The target was 3-oxoacyl-(acyl-carrier-protein) reductase from Acidobacteriota.

Target sequence: MQNSPNKNALIFGGASGIGGATARIMIEQGARVTIADVRRPSGWADEAAQYVDCDVRDPEQVGNAVRCAAAQAPLDWLVYSTGIQHYGSVVSTPVEEYDLVQSINSRGAFLACRAAIPEMRNGGAIVLVSSVQALATQKGVAAYAASKGTLEALMRAMAVDHAKDNIRVNSVLPGTVDTPMVRSSAARFGGTDGLEQTLQQWGDSHPLGRVAHAEEIANLIAFLLSDKASFITGASYRVDGGLLAQLAVRL

Starting nanobody, numbered sequentially along the chain: QVQLQESGGGLVQAGGSLRLSCAASGSISSDNAMGWYRQAPGKEREFVATILSNGYANYADSVKGRFTISRDNAKNTVYLQMNSLKPEDTAVYYCAVLLGESELGTGYVRYWGQGTQVTVSS

Folding the sequences together gives this model.
């Protein structure tokens, strides 16, 4: 059992999904956790973490979330897990929908890191939750794929710029993870009666034969934030059940 | 530009029913969920229910079994049937159109309605 009683963590998108699983792990380790999200986390976090209502598109709300998290001690850990999905090709995606996706998935990460890095006065670590879609793609996710590619470039730039500040920056690239976002997509494509079948079909695309649990991604995030990852910065880590290791060839 | 107009609020006795409606003016993508949020005096705004264009719905635990959300895509209208109302349901109810495919019913809101008052007397 790893104990982190002196660590101060800020998790954007920490109310649910991968961010929520990460918050729970850090609370169990004894870290001080602040959750910045547009949704209050369920009762598991009521007395164990600070919640700050935060729309990541608004620099003032992002600044406030950081100030709340850093009020008693410098930040040690930052996780950016906020994201939305939108389906469409470049031609079929309205410009305003493209802008919305970028404003949350990409610009929000920039704003969060811009505000948080000055408060990481003793150094620390940052993890951006990207996607396999940053490296390979499927049809009809142009805005989403672009946003996750932006996170990869931003991660590398910050890792280089802030190594002198003793701040490590890495990304995780999940395959399909059983989260509310993925279940919403499964309901969209499989209908209400076919949600579980759709999740299984998506899981079958992975060599491990299933979708991931959010905790499986959160375990990697926790490792990358820890001192055990002290020589790891500027790196992208696939956690995709082998999805991108295979050729899509049928015999 | 989308504007949301709620209707159907009012005063009702505990155990009673109300049906809220919200009509959207303008174009709403089939990708956008629609839903309802509420804010009681002195409390933060909270999620009530959302619905996708294909009818898939999600509810807050506090209203499951009592509230039913439905949607008429042709009219760009979302409804909330509220049964077995309790004094704790007293709040301003806001119609919402959500951004993209965020978390089921808990994601970023693109457009808010003006709100309609629901008061449940004991």
């Amino acid at each position: 059992m790893q104990n982190s009683p002196n660590k101060n963590a800020l998790i954007f998108g920490g109310a649910s999904g991968i961010g929520g699983a990460t918050a729970r792990i850090m609370i169990e380790q004894g870290a001080r956790v602040t959750i910045a999200d547009v949704r209050r986390p369920s009762g598991w976090a009521d007395e164990a973490a600070q919640y700050v209502d935060c729309d990541v598109r608004d620099p003032e709300q992002v600044g406030n979330a950081v100030r709340c998290a850093a009020a008693q001690a410098p930040l040690d850990w930052l996780v950016y897990s906020t994201g939305i999905q939108h389906y469409g090709s470049v031609v079929s995606t309205p410009v305003e929908e493209y802008d919305l996706v970028q404003s949350i998935n990409s610009r929000g990460a920039f704003l969060a890191c811009r505000a948080a890095i000055p408060e990481m006065r003793n150094g620390g670590a940052i993890v951006l939750v990207s996607s396999v879609q940053a490296l390979a793609t499927q049809k009809g996710v142009a805005a989403y794929a672009a946003s996750k590619g932006t996170l990869e470039a931003l991660m590398r730039a910050m890792a280089v710029d802030h190594a002198k500040d003793n701040i490590r920056v890495n990304s995780v690239l999940p395959g399909t993870v059983d989260t509310p976002m993925v279940r919403s997509s499964a309901a969209r494509f499989g209908g209400t009666d076919g949600l579980e079948q759709t999740l299984q079909q998506w899981g079958d695309s992975h060599p491990l034969g299933r979708v991931a649990h959010a905790e499986e991604i959160a375990n990697l995030i926790a490792f990358l934030l820890s001192d055990k990852a002290s020589f790891i910065t500027g790196a992208s880590y696939r956690v995709d059940g082998g999805l991108l290791a295979q050729l899509a060839v049928r015999l | 530009q989308v504007q949301l107009q709620e209707s159907g609020g009012g005063l009702v006795q505990a155990g009673g029913s109300l049906r809220l409606s919200c009509a959207a003016s303008g174009s709403i993508s089939s990708d956008n969920a629609m839903g309802w949020y509420r804010q009681a005096p002195g409390k933060e705004r909270e999620f009530v229910a959302t619905i996708l264009s294909n009818g898939y719905a999600n509810y807050a635990d506090s209203v499951k079994g009592r509230f039913t959300i439905s949607r008429d895509n042709a009219k760009n209208t979302v409804y909330l049937q509220m049964n077995s109302l309790k004094p704790e349901d007293t709040a301003v109810y806001y119609c919402a159109v959500l951004l993209g495919e965020s978390e089921l019913g808990t994601g970023y809101v693109r457009y808010w309605g003006q709100g309609t008052q629901v008061t449940v007397s004991s």

All structures and effects described here were computed, and none was confirmed by experiment.

The first mutant carried N54->S in CDR2 of the binder, where the asparagine had formed a hydrogen bond to the backbone of target A187. It was predicted to perform like the starting design, which remained the running best. The shorter serine only grazed target A187 and T192, suggesting that the hydrogen bond contributed little or that small adjustments elsewhere made up for it.

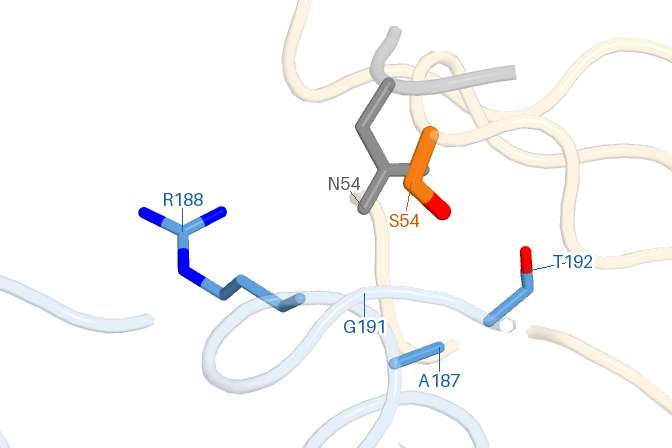
N54->S beside target A187, R188, G191 and T192, with the old side chain in gray, the new one in orange and target residues in blue. Throughout, dashed lines are the polar contacts of just the one model drawn; the description keeps to bonds found in a majority of the models.

In CDR3, L104->D replaced a leucine that had rested against target S184. The mutation was predicted to enhance affinity and was carried forward. The aspartate lay against target R39 and formed a salt bridge with it, while binder F47 also met R39 and binder L52 settled onto target A187 and R188. The new charge pair probably drove the gain, which came despite the loss of a salt bridge between binder D31 and target R188.

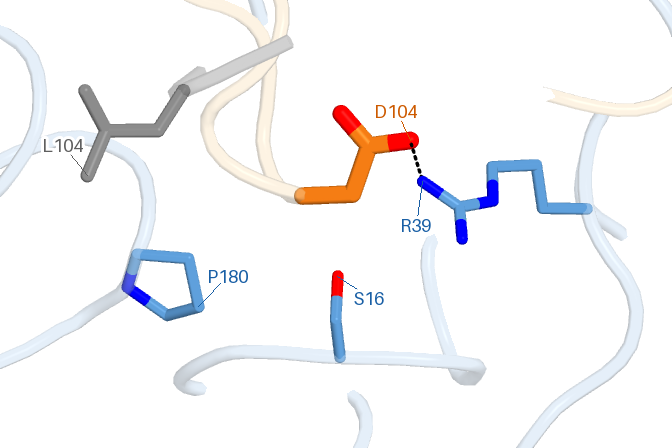
L104->D with target S16, R39 and P180, the previous binder superimposed on the new pose.

The mutation E101->L removed a CDR3 glutamate that had paired with target R188, touched S184 and shared a backbone hydrogen bond with Q85. The prediction was of a probably weaker binder, and the glutamate was kept. Leucine found no stable contact with the target. Binder D31 regained its salt bridge to R188, but this apparently could not replace a residue that held the loop through both side chain and backbone.

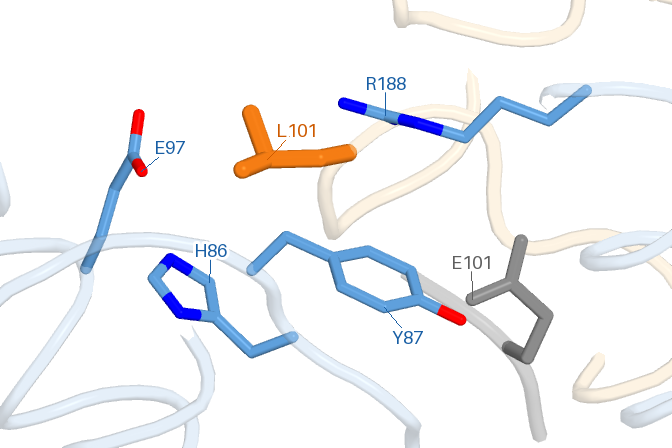
E101->L with target H86, Y87, E97 and R188, the previous binder superimposed on the new pose.

The next mutant combined G55->D in CDR2 with G100->L and D104->Y in CDR3. Binder G55 had lightly brushed target T192, G100 had done the same to Q85 and R188, and D104 had held the salt bridge to R39. If these mutations were made, binding would be expected to suffer severely, and none was retained. The mutant could not be placed reliably on the target. Losing the charge pair and restricting the loops by replacing two glycines were both plausible causes, but their effects could not be separated.

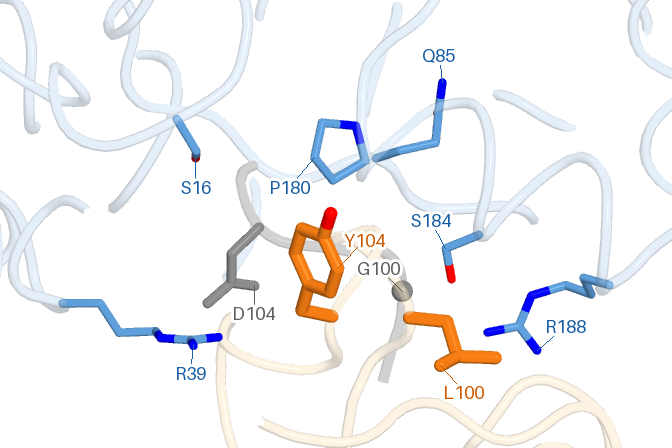
D104->Y and G100->L with target S16, R39, Q85, P180, S184 and R188, the mutant superimposed on the earlier design's pose.

With L52->R, arginine replaced the CDR2 leucine that lay against target A187 and R188. Predicted affinity was compromised, so the leucine stayed. The new side chain brought a positive charge close to R188, and the salt bridge from binder D104 to target R39 disappeared. Repulsion was a likely cause, since leucine can lie along an arginine without that electrostatic cost.

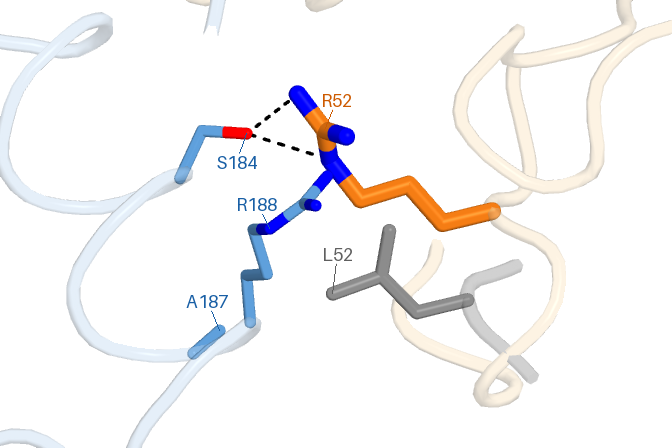
L52->R beside target S184, A187 and R188.

The mutation D104->M exchanged the binder's acidic partner for target R39 for a flexible, nonpolar residue. Modelled recognition of the target was poorer than in the running best, which was unchanged. Methionine rested on target S184, as the original leucine had, and the binder shifted, taking its L52 away from target A187 and R188. Both nonpolar residues thus fared worse than aspartate, supporting the inference that this position benefited from a negative charge.

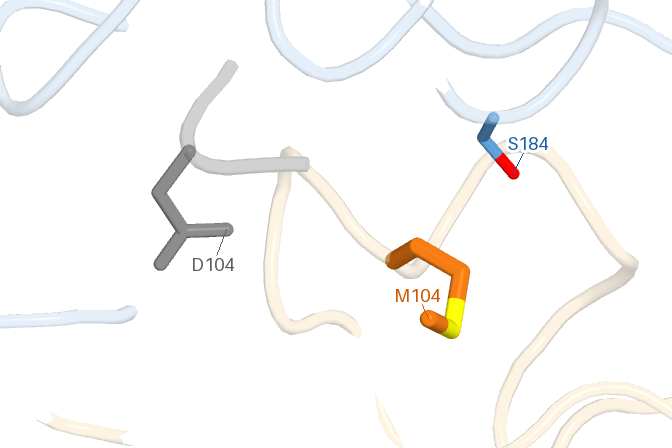
D104->M with target S184, the previous binder superimposed on the new pose.

Another mutant combined Y56->N in CDR2 with L99->Y and Y108->L in CDR3. Binder Y56 had contacted target A187, L195 and T192, L99 had lain against H86 and E97, and Y108 had touched R57, I84, L100 and I104. This binder was predicted to underperform the running best by a wide margin and was set aside. No dependable binding arrangement emerged. Reshaping several packing residues at once may have spoiled the fit, although no single mutation could be blamed.

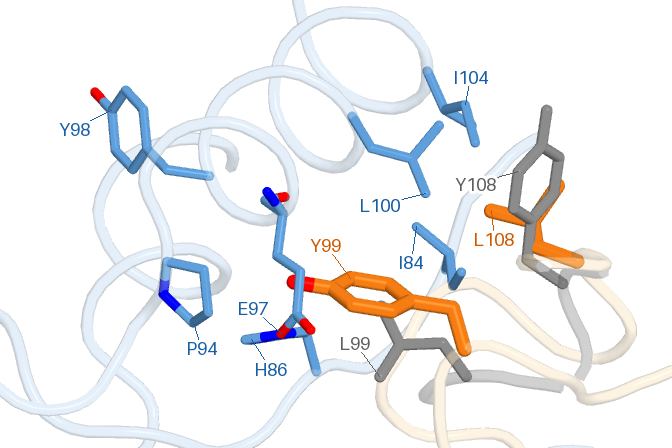
Y108->L and L99->Y with target I84, H86, E97, L100 and I104, the mutant superimposed on the earlier design's pose.

In CDR1, D31->N neutralized an aspartate that had made a backbone hydrogen bond with target R188. The mutant was computed to have enhanced affinity and became the running best. Asparagine nestled against target H86 and Y87, hydrogen bonding to the former and to the backbone of the latter, while binder S29 gained a hydrogen bond to target E97. An amide can donate hydrogen bonds where a carboxylate cannot, and removing the charge may also have eased the loop's approach to acidic E97.

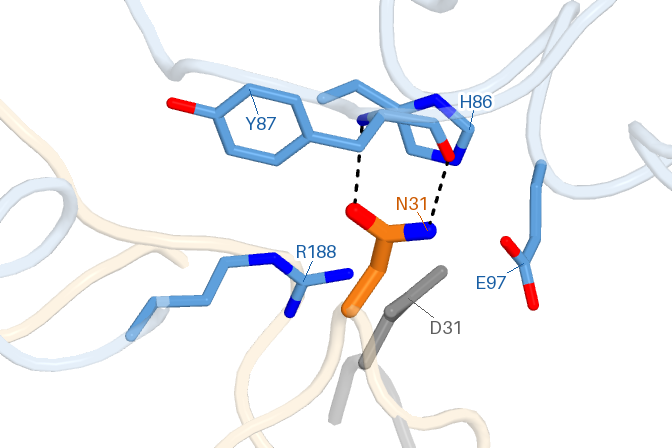
D31->N with target H86, Y87, E97 and R188, the previous binder superimposed on the new pose.

In the same loop, A33->R replaced an alanine that had made no lasting contact with the target. The prediction was of a probably stronger binder, and the arginine was retained. It reached target S184 with a hydrogen bond, and binder N31 gained a backbone hydrogen bond with target R188. These additions apparently outweighed the proximity of the new positive charge to R188. Set beside L52->R, the result suggested that a like charge could be tolerated where it added a bond and displaced no existing contact.

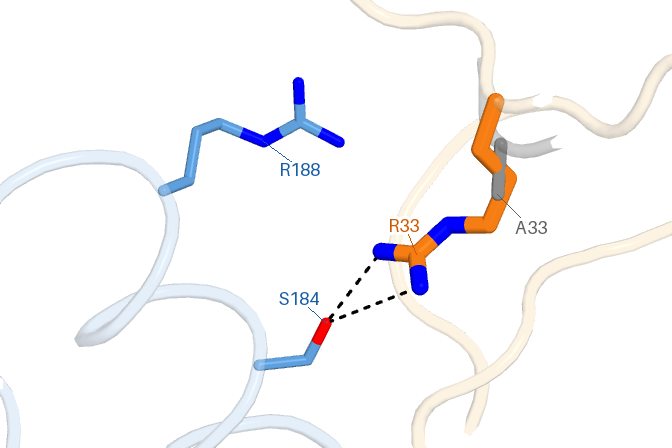
A33->R beside target S184 and R188.

The mutation Y108->K replaced the CDR3 tyrosine, which by then lay against target V38, R57, T82, I84 and I104. If it were made, binding would be expected to weaken greatly, and it was not adopted. Lysine kept only the packing against I104 and placed its charge near R57. A charged group was probably ill suited to a largely hydrophobic patch bordered by an arginine.

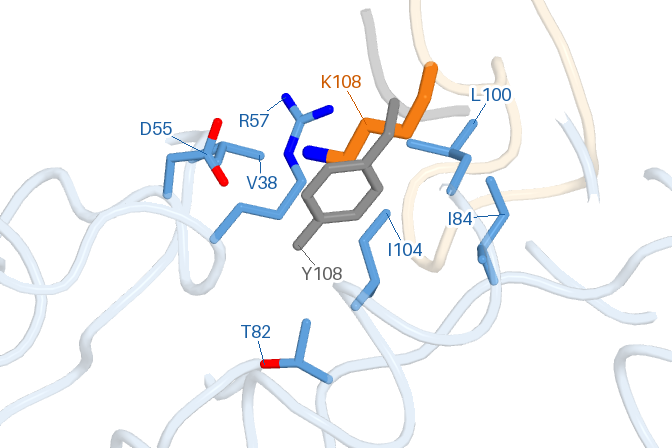
Y108->K among target V38, D55, R57, T82, I84, L100 and I104.

The same tyrosine, with the same contacts, was changed in Y108->V. Predicted affinity was essentially unaltered, and the running best stood. Valine sat against target I84, L100 and I104. The aromatic ring therefore seemed dispensable, provided that a nonpolar side chain still covered these aliphatic residues.

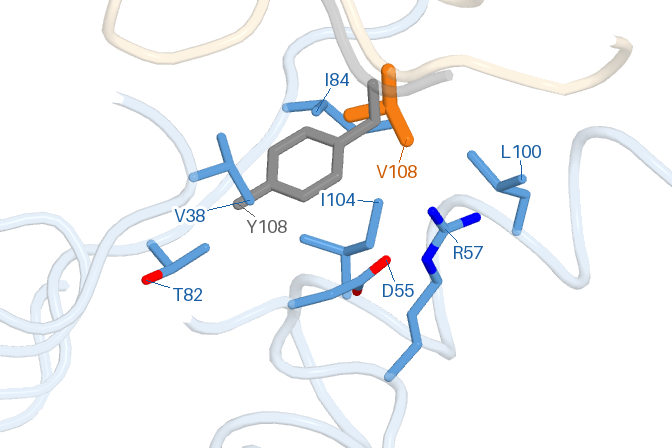
Y108->V among target V38, D55, R57, T82, I84, L100 and I104.

The following mutant combined N54->S, S102->T and Y108->V. Binder N54 had bonded to the backbone of target A187, S102 in CDR3 had only skimmed G83, I84 and M181, and Y108 had covered the patch around I84 and I104. Modelled recognition of the target improved over the running best, and all three mutations were carried forward. Here serine preserved the bond to A187, threonine pressed against I84, and valine contacted I84 and L100. Because the other two mutations had been neutral alone, the added methyl group of threonine was a plausible contributor. However, S102->T was never tested separately and N54->S had been tested in an earlier background, so the gain could be assigned only to the combination.

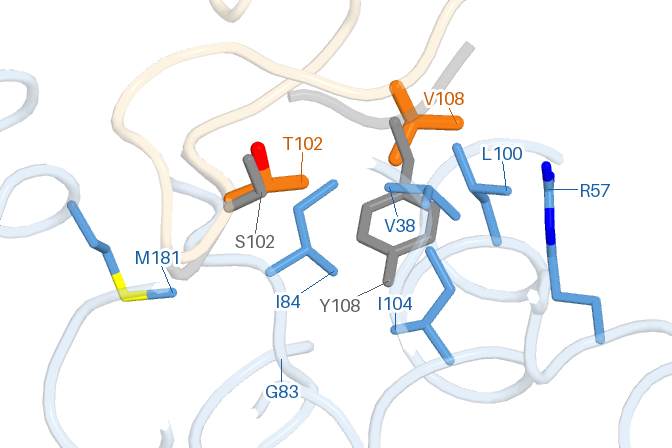
Y108->V and S102->T with target V38, R57, G83, I84, L100, I104 and M181.

With L99->A, a CDR3 side chain that had lain across target H86, E97 and L100 was shortened. This binder was predicted to underperform the running best, and leucine was kept. Alanine made only glancing contact with target I84, E97 and L100, and binder S29 and N31 lost their hydrogen bonds to E97 and the Y87 backbone, respectively. The bulk of leucine probably both filled this space and helped to position CDR1.

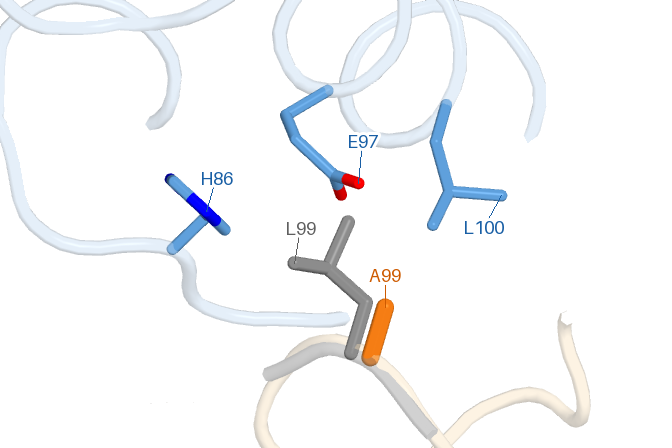
L99->A beside target H86, E97 and L100.

The mutation G55->K added a long, basic side chain at the CDR2 glycine that had brushed target T192. It was predicted to lower affinity sharply and was discarded. Lysine made no persistent contact, while packing was lost between binder L52 and target A187 and between binder N31 and target Y87. The local contacts did not explain so large an effect. The loop may need a backbone conformation accessible mainly to glycine, which would also fit the earlier mutant containing G55->D.

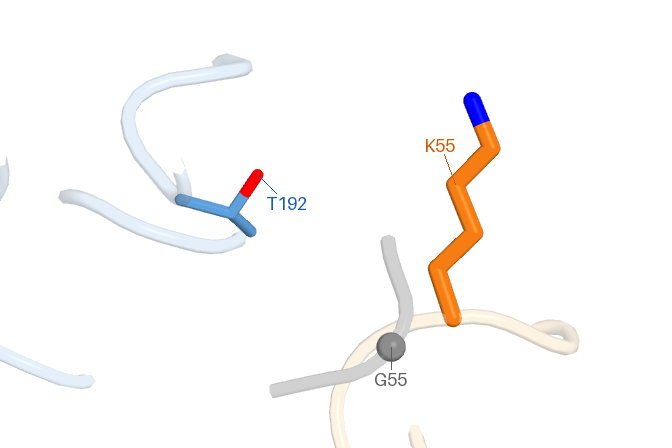
G55->K beside target T192.

The best design overall carried D31->N, A33->R, N54->S, S102->T, L104->D and Y108->V. It was predicted to bind far better than the starting nanobody, and its interface was modelled with confidence.

Final sequence: QVQLQESGGGLVQAGGSLRLSCAASGSISSNNRMGWYRQAPGKEREFVATILSSGYANYADSVKGRFTISRDNAKNTVYLQMNSLKPEDTAVYYCAVLLGETEDGTGVVRYWGQGTQVTVSS

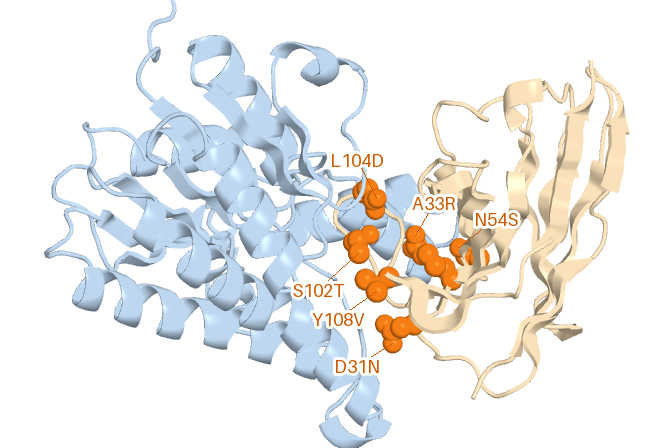
The final complex, with the target in pale blue, the binder in pale orange and the side chains that differ from the start as orange spheres.

Taken together, the predictions favored a binder with acidic residues at positions 101 and 104, paired with target R188 and R39, respectively. They also favored nonpolar contact around target I84 and L100, supplied by leucine at 99 and valine or tyrosine at 108, with threonine at 102 as part of a favorable combination. In CDR1 they preferred hydrogen bond donors, with asparagine at 31 facing target H86 and Y87 and arginine at 33 reaching S184. In CDR2, the favored design kept L52 and Y56 against the target helix around A187 and retained glycine at 55. The predictions disfavored trading either acidic residue for a nonpolar one, shrinking position 99, and placing a positive charge at 52, 55 or 108.